# A helical minibinder against a YbgC/FadM family acyl-CoA thioesterase

Target, a YbgC/FadM family acyl-CoA thioesterase from the Terrabacteria group: MYTYTHHRKVAYHETDKMGITHHANYVKFLEEARVGYLESIGLPFQLFESRGVTSPVVGIQIEYHHPSTFGDELLIAVVVTKYTGVRYEVAYEITQASDGAQVAVASSKHCFLAESKVVSLKKACPDLHETFSRRIAEA

Starting binder, 66 residues: QAQSSSGFSPAAFAARRRRRARLRRANRRRMRKFLRFLKRNVGGISPEMVRAIRRMFARALKALLQ

Predicted complex (target, then binder):
């Protein structure tokens, strides 16, 4: 299975009054990491959009284990755990680059839409389906 | 030659050994937590997925030990 690591620093505006990263911002970090993952397999969001396809989030689960703060570099490991062509699921681990502390673990679920209806990527965009299926399975 | 070498220091070696052991233990704990989370929240994960996750954590450990 293909794995991807996204790197990002915590911005000052992403912290709360206590100086720690607000828990809601980790959802945005997951999106950044997933976008990077898809780019790394040749499937940037713009390519789906050019075909009239979107892929909304239909569910997220996050467990927080350690805080992060302004200036911390976070590593977000990304792997696709399930892909049917109609839906896919993603798992994430967020760690501190400095010492490997586990900041959070998460999962998200996605579908594909065209013309506001759930579609099979295999039917709607066979070439994107082939790329997705092949690239996520690579070692 | 009076050049400084990056040679052996018993105290530095011992400190490095303790750090590396700590990182290995922490890496195993992180992996167990992640796998437990996935089993609860993603449903069953395949043996191939477990192997891929183990490789992912092995790479992360190597990066920390450098």
């Amino acid at each position: 299975m293909y794995t991807y690591t996204h790197h990002r620093k915590v911005a000052y505006h992403e912290t709360d009054k206590m100086g720690i990263t607000h828990h809601a911002n980790y959802v945005k970090f997951l999106e950044e990491a997933r976008v990077g993952y898809l780019e790394s397999i040749g499937l940037p969001f713009q390519l789906f959009e050019s075909r009239g396809v979107t892929s909304p989030v239909v569910g997220i689960q996050i467990e927080y284990h350690h805080p992060s703060t302004f200036g911390d570099e976070l590593l977000i490991a990304v792997v696709v755990t399930k892909y049917t062509g109609v839906r896919y699921e993603v798992a994430y681990e967020i760690t501190q680059a400095s010492d490997g502390a586990q900041v959070a673990v998460a999962s998200s679920k996605h579908c594909f839409l065209a013309e506001s209806k759930v579609v099979s990527l295999k039917k709607a965009c066979p070439d994107l389906h082939e790329t997705f299926s092949r690239r996520i399975a690579e070692a | 030659q009076a050049q400084s070498s990056s040679g052996f220091s018993p105290a530095a070696f011992a400190a490095r050994r303790r750090r590396r052991a700590r990182l290995r233990r922490a890496n195993r704990r992180r992996m167990r937590k992640f796998l437990r989370f996935l089993k609860r929240n993603v449903g069953g994960i395949s043996p191939e997925m477990v192997r891929a996750i183990r490789r992912m954590f092995a790479r992360a450990l190597k990066a920390l030990l450098q």

The site is a face of the target's strands, with A91, V105 and S107 near Q61, E63 and E93. It is bordered by the N-terminus and by a loop carrying D99, G100 and Q102. The binder's first helix lays F34, F37 and L38 on the strands, while its R30 and R40 form salt bridges with target E93 and E63. The second helix reaches target M1, T3, A77, V79 and T81.

All structures and outcomes here are model predictions, plausible but untested by experiment. Each round makes swaps in the binder and is compared with the template, the best design up to that point.

## The strand face and the target's N-terminus

Round 1 tests V42Y/L64Y. Binder V42 only grazes target T81, E89 and S107, and L64 rests on target D99 and G100. The pair underperforms in silico. Y42 meets target E89 and K109 and hydrogen-bonds to S107 and the S108 backbone, but Y64 leaves the loop, and binder R30 and R59 each lose a hydrogen bond. These losses may outweigh the gains.

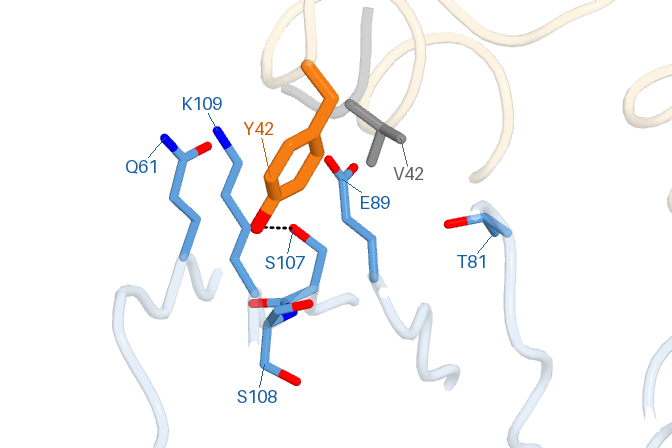
V42Y near target E89, S107 and K109, with the old side chain gray, the new one orange and target residues blue. Here and below, any dashes link polar atoms that lie close in one sampled model; the description keeps to bonds found in a majority of the models.

Round 2 combines F13L/F37Y/M49K. Binder F13 has no lasting contact, F37 covers target Q61, E63 and V105 through S107, and M49 touches target M1, V79 and T81. The calculation strongly disfavors the set. The model cannot place the binder reliably, so there are no contacts to explain the result.

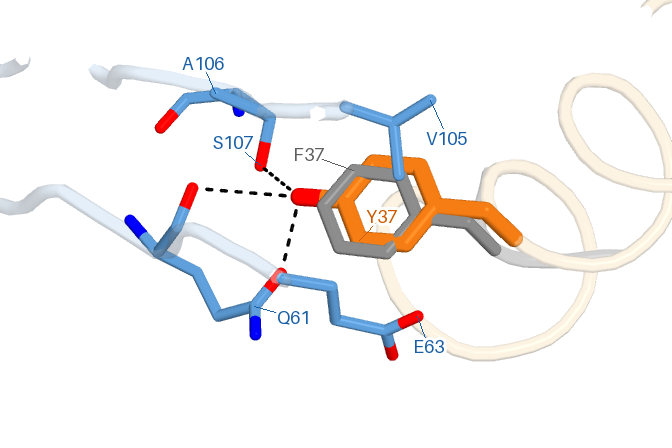
F37Y with target Q61, E63, V105, A106 and S107.

Round 3 takes M49K alone, replacing the methionine beside target M1, V79 and T81. The calculation is indifferent. K49 keeps M1 and T81, probably through its aliphatic stem, and gives up V79. This swap alone therefore does not account for round 2.

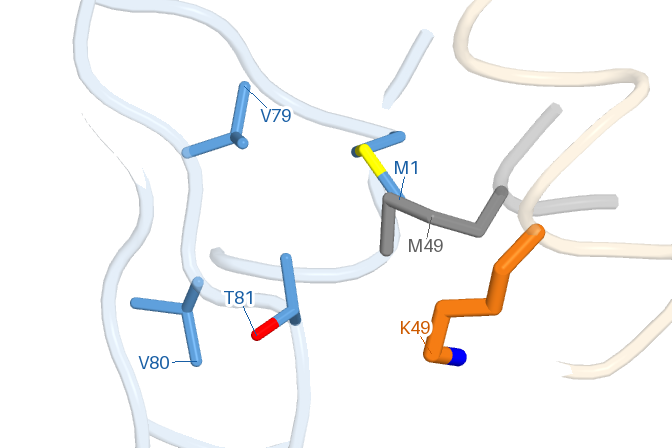
M49K with target M1, V79 and T81.

In round 4, M56F/F57M changes the binder residues lying against target T3 and A77 (M56) and E93 (F57). The design is disfavored. F56 finds no new partners, while M57 only skims E93. Losing the ring at 57 is a plausible cost, although the swaps are not separated.

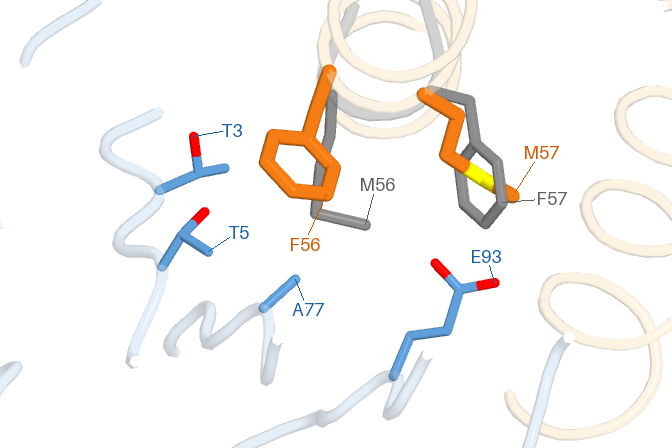
M56F/F57M with target T3, A77 and E93.

Round 5 applies F37Y/A52F/L64I. Binder F37 spans the strands from target Q61 to S107, A52 touches target M1, and L64 meets the target loop. This variant underperforms the template. Y37 adds hydrogen bonds to target Q61 and S107, and F52 extends to target Y2, T3 and V79. However, I64 disengages, and binder R30 and R59 lose the same bonds as in round 1. Again, weaker contact at the edges may cancel the additions.

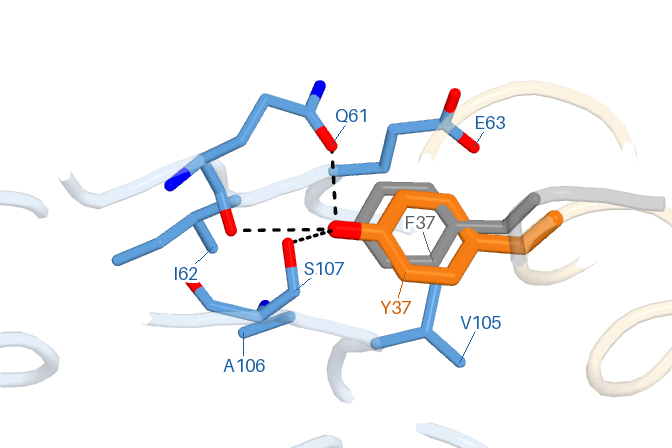
F37Y with target Q61, E63, V105 and S107.

## The G100 loop and the A91–E93 patch

Round 6 introduces A26N/A60Q at two binder alanines that have no persistent target contact. The calculation favors the pair, which becomes the template. N26 hydrogen-bonds to the target G100 backbone as binder R30 releases it and gains target T95. Q60 lightly brushes target A77 and E93. An amide suits an exposed loop backbone, but neither swap can be credited alone.

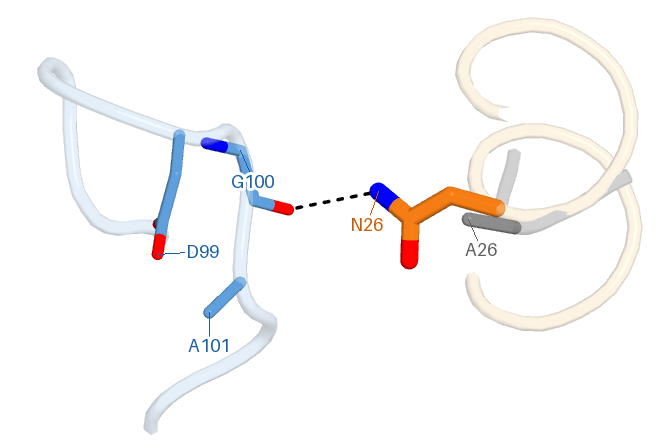
A26N with target D99, G100 and A101.

Round 7 makes L38F/F57L, where binder L38 sits on target A91 and F57 on target E93. The result underperforms by a wide margin, with no dependable binding geometry. Crowding over A91 and loss of the ring at 57 are both possible causes.

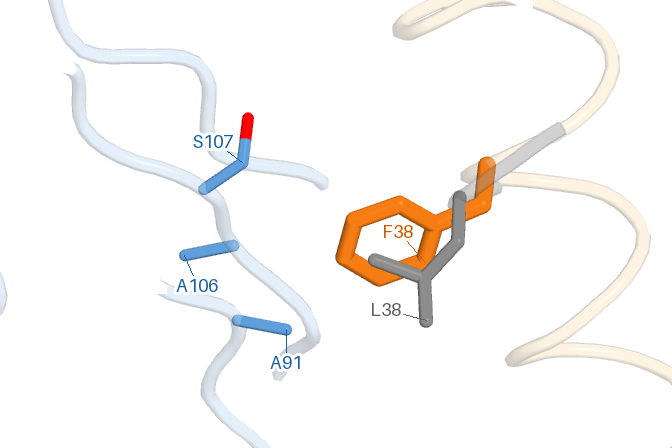
L38F with target A91, A106 and S107.

## The surface around S107 and A91

Round 8 is the single swap V42F, at a binder valine that scarcely reaches target E89 and S107. It outperforms the template in silico and is carried forward. F42 lies across target G59 through Q61 and S107 through K109, and binder F37 gains target I62. The ring probably covers surface that valine is too short to reach. Tyrosine also reaches this patch in round 1, so that result may reflect its hydroxyl or the accompanying L64Y.

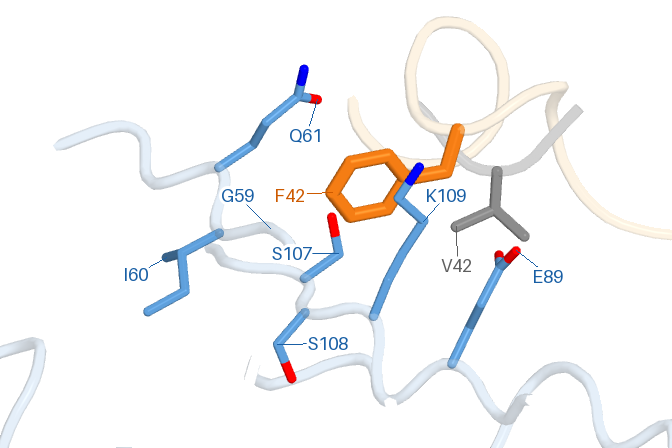
V42F with target G59, I60, Q61, S107, S108 and K109.

Round 9 applies F37R/F42Y to two binder rings that share target Q61 and S107, with F37 also covering V105 and F42 reaching K109. The pair is heavily disfavored, and its placement is uncertain. Putting a charge on the largely nonpolar V105–A106 surface is a likely liability, though Y42 may contribute.

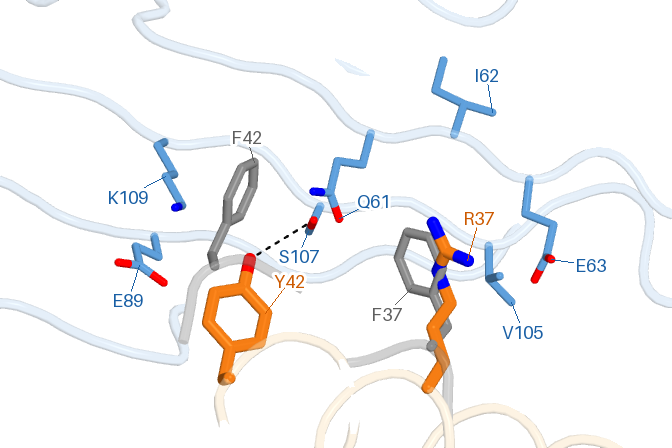
F37R/F42Y with target Q61, E63, V105, S107 and K109.

Round 10 tests R30A/L38W/M56E. Binder R30 pairs with target E93 and touches T95 and Q102, L38 contacts target A91, and M56 contacts target T3. The design falls far short in silico and yields no trustworthy complex. Removing the salt bridge could be responsible, as could the new acid or, echoing round 7, extra bulk at 38.

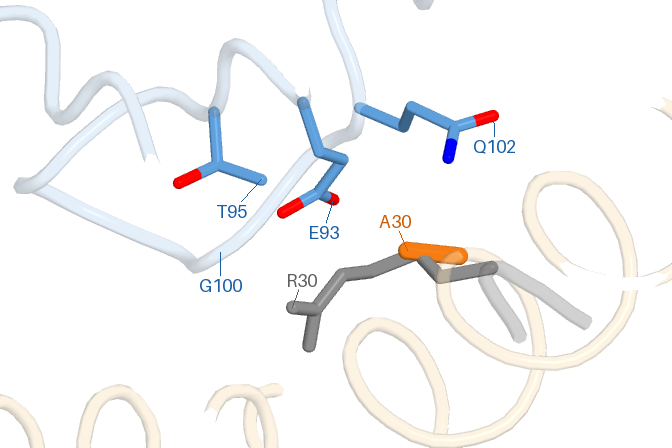
R30A with target E93, T95, G100 and Q102.

## The H65, E93 and M1 contacts

Round 11 combines K33I/M49L/F57H. Binder K33 grazes target H65 and Q102, M49 touches target M1 and T81, and F57 leans on target E93. The set is favored by the calculation and becomes the template. I33 settles against H65 and Q102, L49 adds V79, and H57 hydrogen-bonds to E93 while keeping a ring against it. A polar ring plausibly suits a carboxylate better than phenylalanine does. The binder also repositions, bringing F42 onto target T81 and E89 and breaking the N26 hydrogen bond, so the gain belongs to the set as a whole.

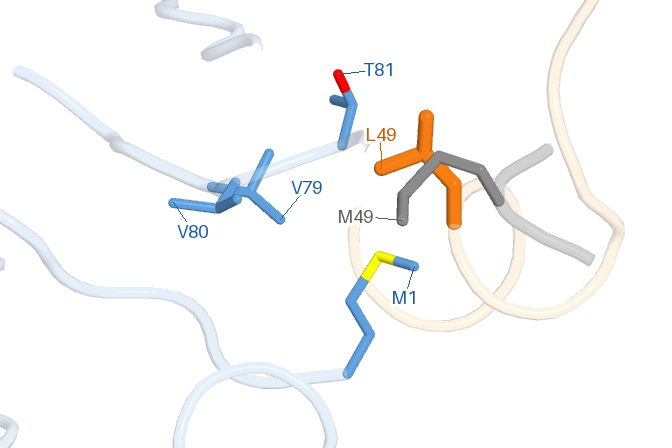
M49L with target M1, V79 and T81.

Round 12 tries A52T, at the binder alanine beside target M1. Performance in silico is essentially unchanged. T52 hydrogen-bonds to the M1 backbone, but binder R59 loses its bond to target T3 and L49 loses target V79, which suggests an even trade.

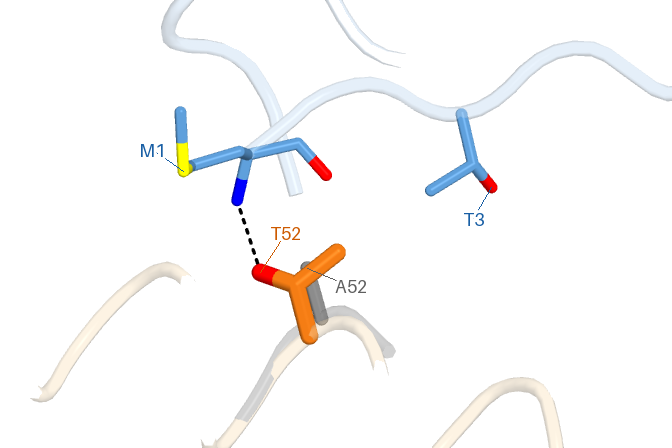
A52T with target M1 and T3.

Round 13 makes I33Y/N41S/E48M. Binder I33 contacts target H65 and Q102, N41 rests on target Q61, and E48 just reaches target M1. The calculation shows no clear preference. Y33 hydrogen-bonds to target E63 and H65, and S41 to target Q61 and S107, while M48 stays marginal and binder H57 fits less closely against target E93. The new bonds may do little more than replace bonds to water.

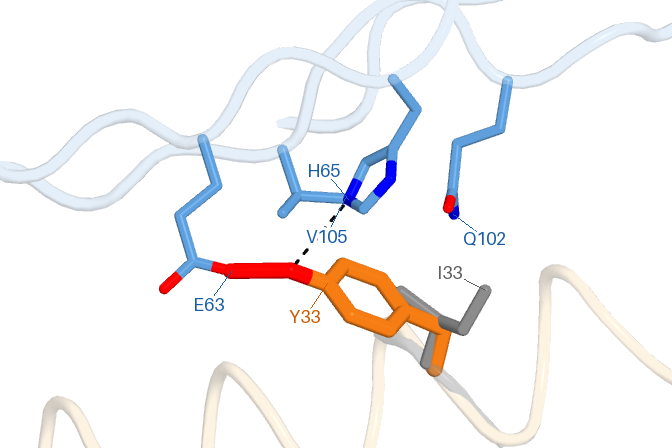
I33Y with target E63, H65, Q102 and V105.

## The central strands and their margins

Round 14 tests F34T/F37Y. Binder F34 covers target A91, Y92, E93 and V105, and F37 covers the adjoining surface from Q61 to S107. The variant underperforms in silico. T34 hydrogen-bonds to target E93 and Q102, Y37 bonds to target Q61 and S107, and further polar contacts form at the loop. However, the nonpolar cover from position 34 disappears and binder L38 leaves target A91. The added polar contacts apparently do not replace that packing.

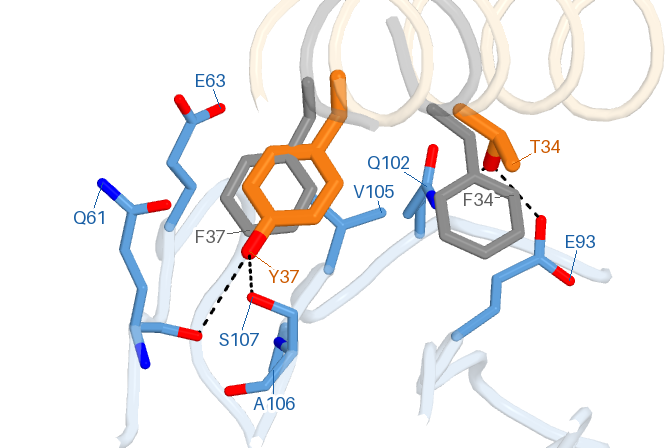
F34T/F37Y with target Q61, E93, Q102, V105 and S107.

Round 15 is L64F, at the binder leucine touching target D99. The calculation puts it about level with the template. F64 moves to target L75, A97 and G100, so it seems to exchange one peripheral contact for others of similar value.

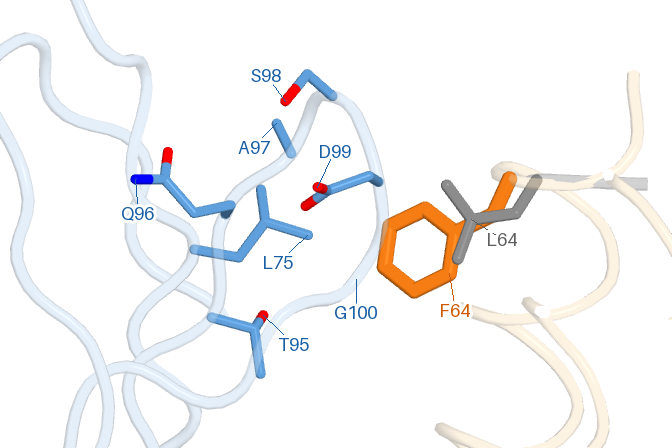
L64F with target L75, A97, D99 and G100.

Round 16 applies R19E/N41Q/M56D. Binder R19 skims target S98, N41 touches target Q61, and M56 touches target A77. The set is neither favored nor disfavored. E19 has no stable partner, Q41 adds target S107, and D56 only brushes target T5 and A77, while binder N26 regains its bond to target G100. These positions appear tolerant, which makes the acid at 56 a less likely explanation for round 10.

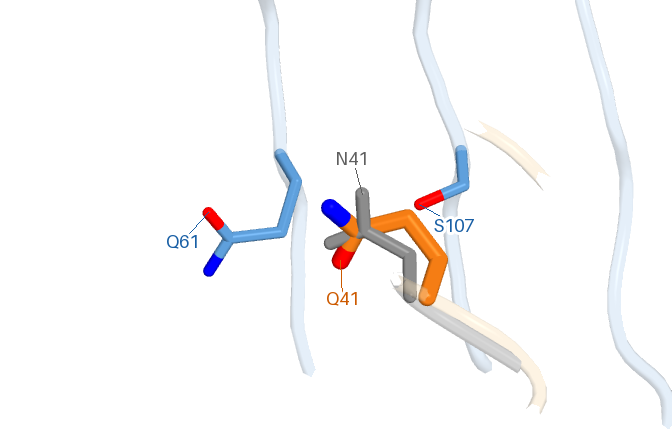
N41Q with target Q61 and S107.

## The resulting interface

The best design is the template from round 11, carrying A26N/K33I/V42F/M49L/F57H/A60Q. It greatly outperforms the starting binder in silico, and its interface is predicted with confidence.

Final binder: QAQSSSGFSPAAFAARRRRRARLRRNNRRRMRIFLRFLKRNFGGISPELVRAIRRMHARQLKALLQ

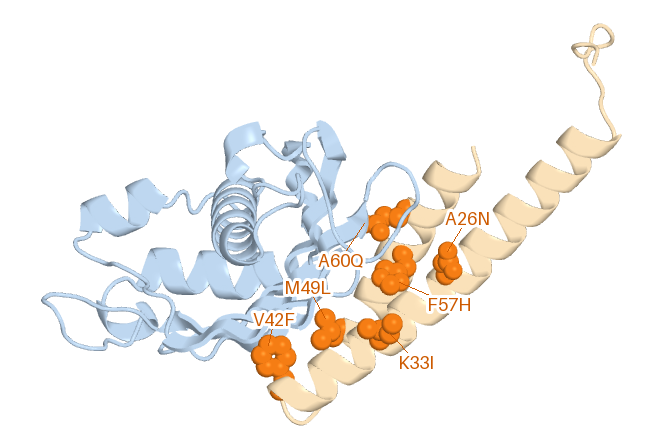
The final complex, with the target pale blue, the binder pale orange and side chains that differ from the start as orange spheres.

The predictions favor a nonpolar core on the target's strands: binder F34 over target A91 and V105, F37 between target Q61 and S107, and L38 on target A91. A phenylalanine at binder position 42 extends this core toward target E89 and K109, and is the only gain traced to a single swap.

Around the core, the favored design meets target E93 with binder R30 and H57, and target E63 with binder R40. It uses aliphatic side chains at binder positions 33, against target H65 and Q102, and 49, against target M1, V79 and T81. Binder positions 41, 49, 52, 56 and 64 each accept at least one alternative with little predicted effect.

Designs are disfavored when they carry threonine at 34, tyrosine or arginine at 37, a large ring at 38, tyrosine at 42, alanine at 30 or a nonaromatic residue at 57. Each of these appears only alongside other swaps, so the individual blame is uncertain. Overall, the predictions favor close nonpolar coverage of the strands with partners for the two glutamates, and give little reward for simply adding hydrogen bonds.